# Mutating a nanobody against a Hahella STAS-domain protein

The target was a predicted NTP-binding protein from Hahella that contains a STAS domain; the sequence used may represent only one domain.

Target sequence: MSARLTCAKDAQSKEMALSISGIVDLSNVADLLAEGEKAVQAADATSPLRIDVSLVENAQSVLISLLLRLVAAAEAKGLNVSVSGLTGKMFDIARVSGVETVLPLADEAV

The binder was a 114-residue nanobody, numbered here sequentially along its chain.

Starting nanobody: QVQLVETGGGLVQPGGSLRLSCTASGFISRISIMTWYRQAPGKQRELVAVINSRTGRPNYTDSVRGRFTISRDNTKNMVYLQMNSLKPEDTAVYYCNVAFHKSWGQGTQVTVSS

The site on the target combined strand residues such as E15, R50, N80 and V81, loop residues such as A45, T46, P48, G78 and P104, and the helical residues E75 and V102. All structures were modelled, so every effect on binding is a prediction, not a measurement. Each variant was built from and compared with the baseline, the best design up to that point.

## N59->I and K102->Y

The variant combining N59->I and K102->Y showed a large predicted loss in affinity. In CDR2, N59 had hydrogen-bonded to the backbone of target A45 and G78 and touched T46. In CDR3, K102 had formed a salt bridge with target D10. Neither new side chain could reproduce that chemistry, and no reliable binding pose emerged. The mutations came together, so their effects could not be separated.

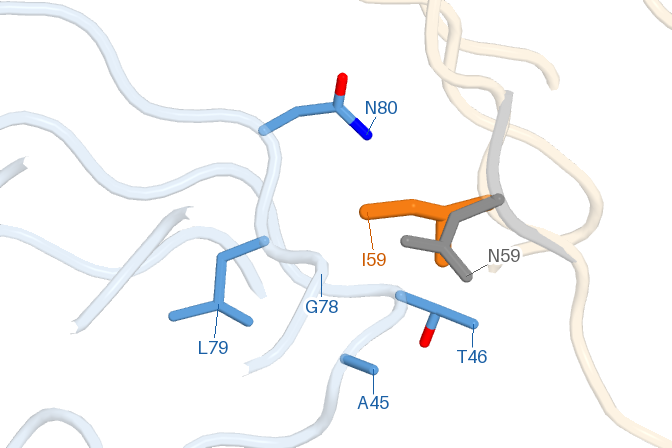
N59->I overlaid on the earlier pose, with the old side chain gray, the new one orange, and target A45, T46, G78, L79 and N80 blue. Only one of the repeated predictions is pictured each time, with dashes for its possible hydrogen bonds; only those that persist from model to model count as bonds in the text.

## A99->G

A99->G was predicted to make the nanobody a much looser binder. The methyl group of this CDR3 alanine had rested against target P48, and the glycine variant could not be placed with confidence. Glycine removes that small nonpolar surface and frees the backbone, and either change might have unsettled the loop.

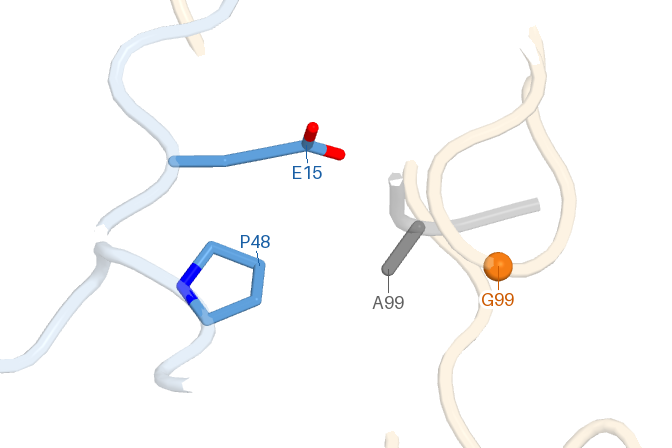
A99->G overlaid on the earlier pose, near target E15 and P48.

## F100->L

F100->L seemed to hurt predicted binding severely. This CDR3 residue had lain against target E15, P48, L49 and R50, while its backbone hydrogen-bonded to E15. With leucine, the pose became uncertain. Leucine is also hydrophobic, which suggested that the size or flat face of the ring mattered.

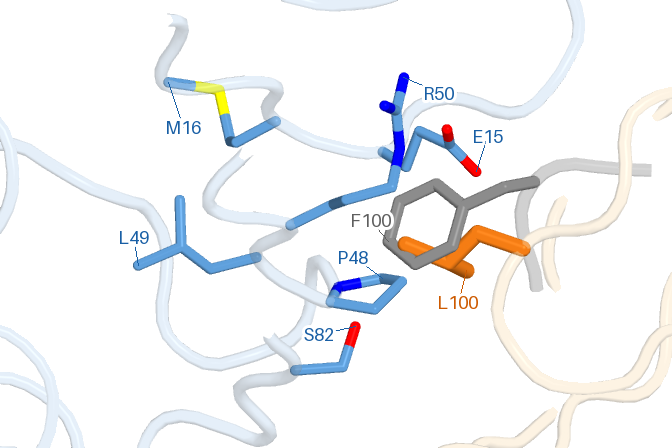
F100->L with target E15, M16, P48, L49, R50 and S82.

## R54->M

With R54->M, the nanobody was expected to bind far less strongly. In CDR2, R54 had formed a salt bridge with target E75, hydrogen-bonded to the backbone of T101 and V102, and leaned on P104. Methionine kept the long, flexible shape but lacked the charge and hydrogen-bond donors, a likely reason that no dependable pose was found.

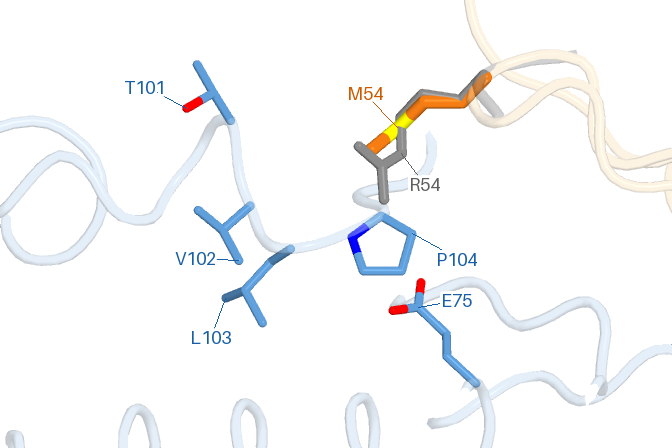
R54->M overlaid on the earlier pose, among target E75, T101, V102, L103 and P104.

## R54->Y

Modelled against the target, R54->Y gave a loss in affinity, though a smaller one than methionine had. Tyrosine only grazed target T101 and replaced none of the arginine's interactions. New contacts from binder F27 to target D107 and binder F100 to target M16 did not compensate. Both substitutions pointed to a need for arginine's charged, hydrogen-bonding tip.

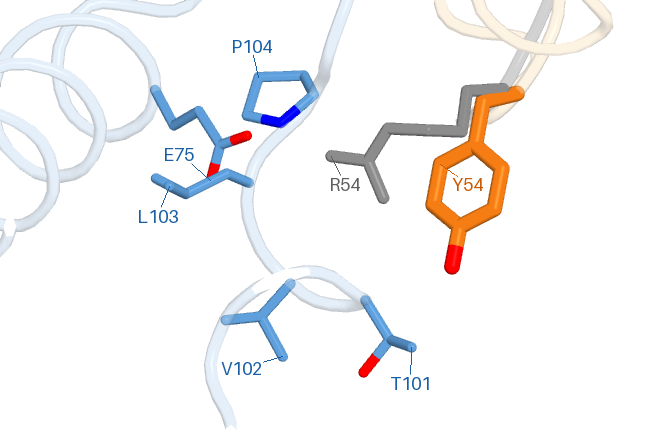
R54->Y beside target E75, T101, V102, L103 and P104.

## P58->T

P58->T likely made the nanobody a tighter binder, and the variant became the baseline. Neither residue at this CDR2 position touched the target consistently. Nearby, binder V50 gained contact with target P48 and binder R57 hydrogen-bonded to the backbone of target E75, while binder I33 lost touch with target P48 and V81. Proline restricts the backbone, so removing it may have let CDR2 settle differently.

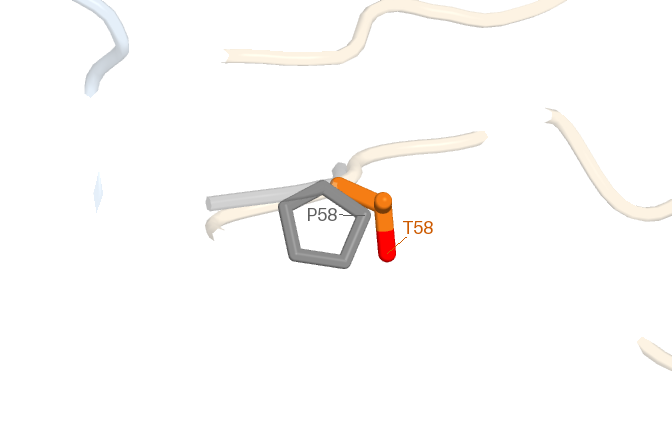
P58->T, with no target residue close enough to be drawn.

## N52->Q

N52->Q appeared to help predicted binding and was carried forward alongside T58. In the baseline, this CDR2 asparagine only brushed target N80. Glutamine, which carries the same amide one carbon farther out, hydrogen-bonded to the backbone of target V81. Binder I33 regained target P48 and V81, and the backbone of binder R57 bonded to target N80. The extra reach probably helped seat the loop against the strand.

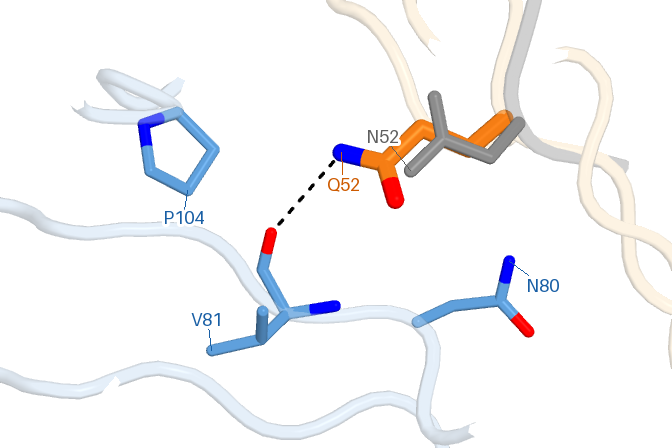
N52->Q next to target N80, V81 and P104.

## N59->M

Given N59->M, the nanobody was predicted to bind much less strongly. In this baseline, N59 hydrogen-bonded to target N80 and the backbone of A45 and G78, and nestled against A45 and T46. The methionine variant had no trustworthy pose. As a lone mutation, it implicated position 59 directly, probably through loss of the amide's hydrogen bonds.

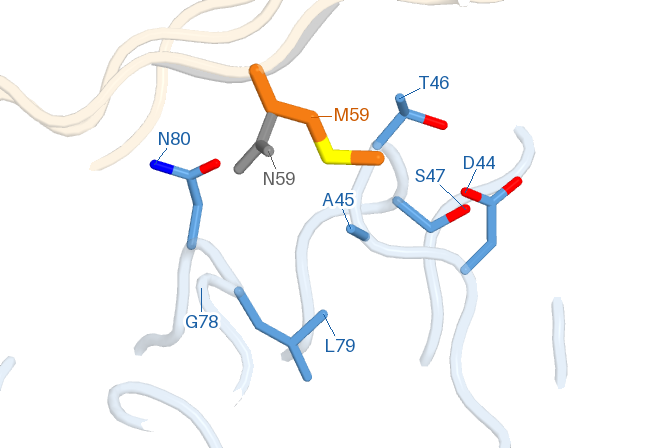
N59->M overlaid on the earlier pose, near target A45, T46, G78 and N80.

## S29->D

S29->D brought a large drop in computed affinity. This CDR1 serine had hydrogen-bonded to target D107, whereas aspartate hardly reached it. The mutation replaced a hydrogen-bond donor with a negative charge near another negative charge, making repulsion a plausible cause.

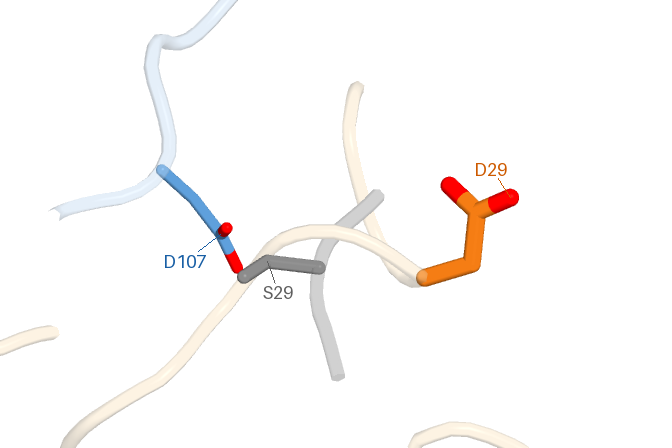
S29->D near target D107.

## R57->I and H101->R

Together, R57->I and H101->R yielded a predicted tighter binder, and both entered the baseline. In CDR2, R57 had touched target G78 and N80 and hydrogen-bonded to the backbone of E75. Isoleucine instead lay against target E75 and G78, keeping the bond from its own backbone to N80. In CDR3, H101 had scarcely met target D107, and arginine found no lasting partner.

Elsewhere, binder I31 met target P104, binder T55 met target E75, and binder R54 bonded to the backbone of target V102. Hydrogen bonds from binder S32 to target D107 and binder Y37 to target E15 disappeared. A closer CDR2 fit was a reasonable explanation, but neither mutation could be credited alone.

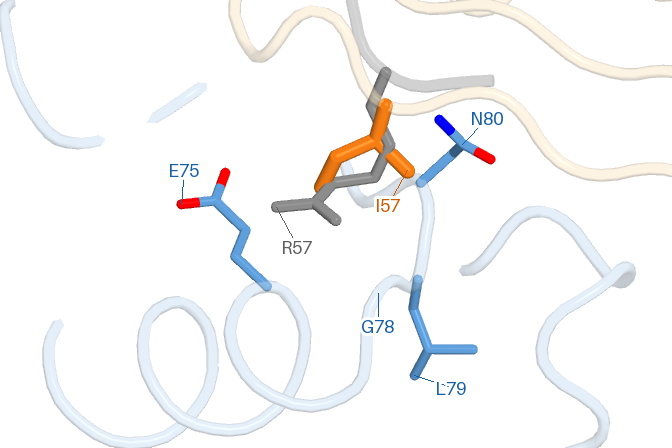
R57->I with target E75, G78, L79 and N80.

## V50->I

V50->I seemed to hurt binding in the model. Valine, at the start of CDR2, had contacted target P48 and N80. Isoleucine kept N80 but traded P48 for T46. Binder N59 lost its own contact with target T46, while binder I57 picked up target L79. The extra carbon may have crowded N59 away from its partner.

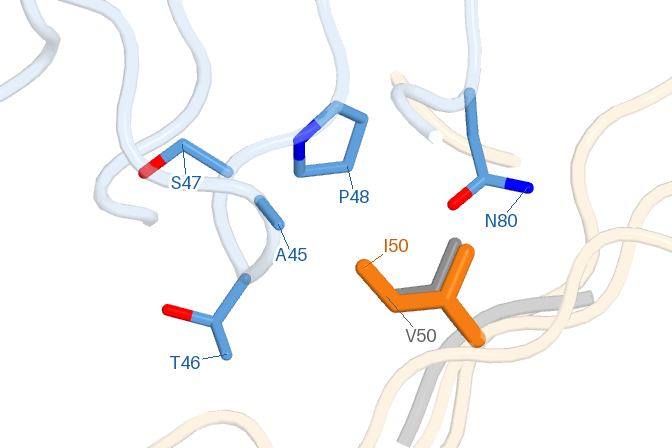
V50->I among target A45, T46, S47, P48 and N80.

## I33->V and A99->Y

Carrying I33->V and A99->Y, the nanobody was expected to bind far less strongly. In CDR1, I33 had covered target P48, N80 and V81, and binder A99 had also touched P48. One mutation shortened a side chain while the other added a bulky ring, and no convincing pose resulted. Either could have spoiled the fit around the target's proline.

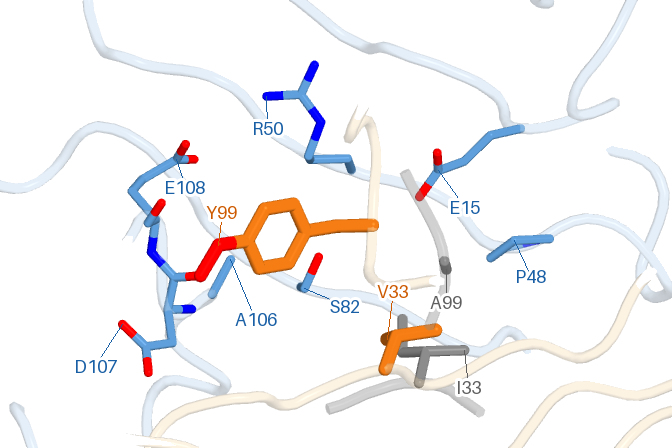
A99->Y and I33->V, with target residues including E15, P48, R50 and S82.

## N59->D

The N59->D variant suffered a large predicted loss in affinity, with no secure pose. Aspartate has nearly the shape of asparagine, but it is negatively charged and its side chain donates no hydrogen bonds. The asparagine's bonds to target A45, G78 and N80 therefore probably depended on its neutral, donating amide, a reading that also fitted the methionine result.

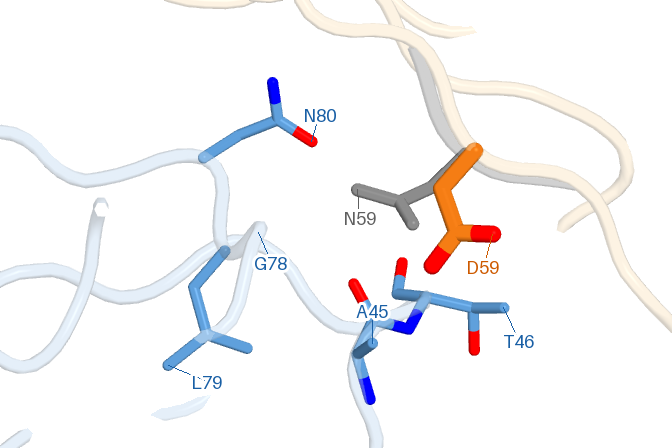
N59->D overlaid on the earlier pose, beside target A45, T46, G78, L79 and N80.

## I31->F and I57->K

I31->F with I57->K likely made a much looser binder. In CDR1, phenylalanine touched target P104 and L105, just as isoleucine had. Lysine at binder position 57 kept target G78 and the backbone bond to N80, but exchanged contact with E75 for contact with N80.

Binder R54 lost target V102 and P104, and binder T55 lost target E75. These losses apparently outweighed a hydrogen bond from binder Y37 to target E15 and a contact from binder F100 to target M16. Either mutation could have displaced CDR2.

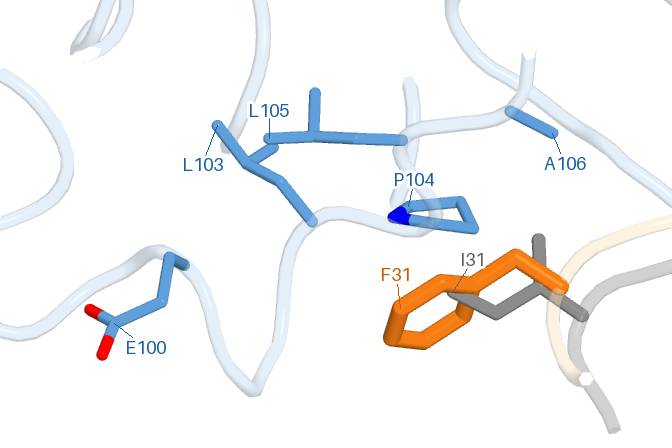
I31->F beside target E100, L103, P104, L105 and A106.

## N59->Y and K102->R

The pairing of N59->Y and K102->R appeared to damage predicted binding badly, leaving the pose unresolved. Binder K102 had no persistent target contact in this baseline, and arginine preserved its charge. Tyrosine put a large ring where the amide had bonded to target A45, G78 and N80. Earlier results made position 59 the likelier cause, although this variant did not isolate it.

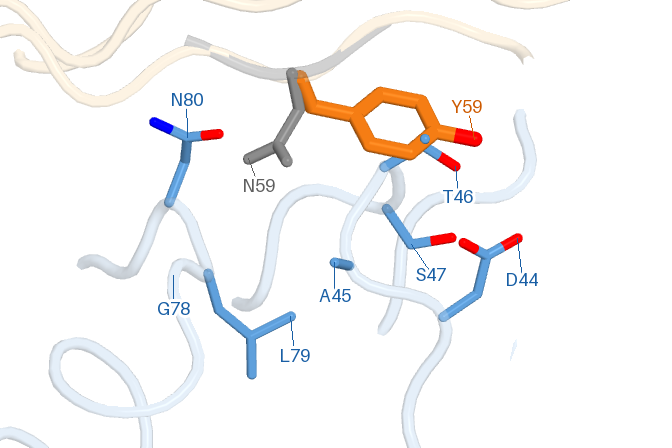
N59->Y overlaid on the earlier pose, near target A45, T46, G78 and N80.

## I57->V

After I57->V, the nanobody was predicted to bind less strongly. Valine retained the backbone hydrogen bond to target N80 but lost the contacts with E75 and G78, and binder T55 also lost target E75. Being one carbon shorter than isoleucine, it apparently could not reach that surface.

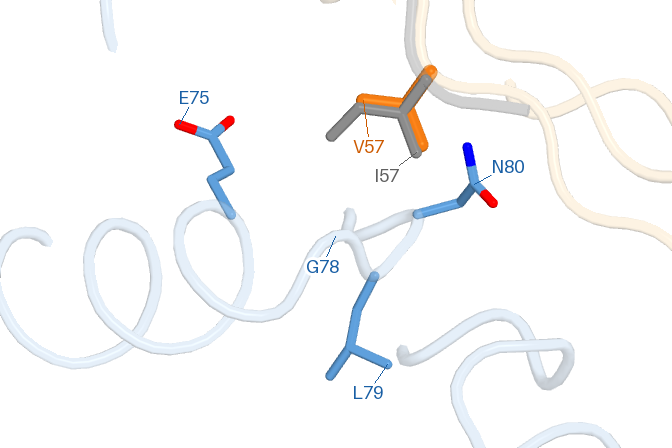
I57->V with target E75, G78, L79 and N80.

## Q52->N

The reversion Q52->N produced a large loss in modelled affinity. Glutamine had rested against target N80 and hydrogen-bonded to the backbone of V81, whereas asparagine only skimmed both. Binder I33 lost target P48 and binder R54 lost its bond to target V102, although binder Y37 gained one to target E15. The comparison now favored the longer amide in both directions.

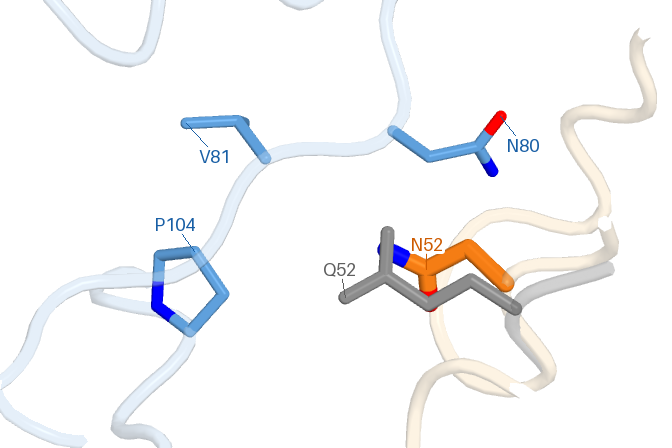
Q52->N next to target N80, V81 and P104.

## What the target wanted

The best design carried N52->Q, R57->I, P58->T and H101->R. It was predicted to bind far better than the starting nanobody, with a confidently modelled interface.

Final nanobody: QVQLVETGGGLVQPGGSLRLSCTASGFISRISIMTWYRQAPGKQRELVAVIQSRTGITNYTDSVRGRFTISRDNTKNMVYLQMNSLKPEDTAVYYCNVAFRKSWGQGTQVTVSS

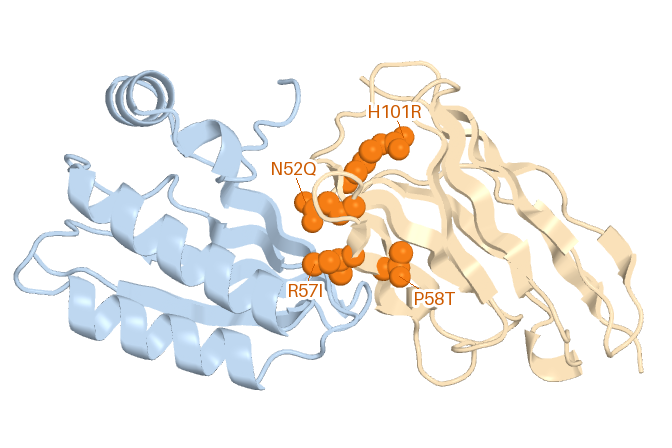
The final complex, with the target pale blue, the binder pale orange, and side chains that differ from the start as orange spheres.

The predictions favored precise polar chemistry in CDR2: glutamine at 52 to reach the backbone of target V81, arginine at 54 to pair with target E75, and asparagine at 59 to bond with target A45, G78 and N80. Isoleucine suited binder position 57, against target E75 and G78, and threonine was preferred to proline at 58. The separate value of binder R101 remained unknown.

Around target P48, they favored closely fitted nonpolar side chains: valine at binder position 50, alanine at 99 and an aromatic ring at 100. Binder I33 shared that patch and binder I31 covered target P104 and L105, though both were changed only in paired mutations. Framework residues Y37 and L47, never mutated, met target S13 and T46 respectively.

The predictions argued against a negative charge at binder position 29, loss of the charge at 54, replacement of the amide at 59, extra bulk at 50, and smaller side chains at 52, 57, 99 or 100.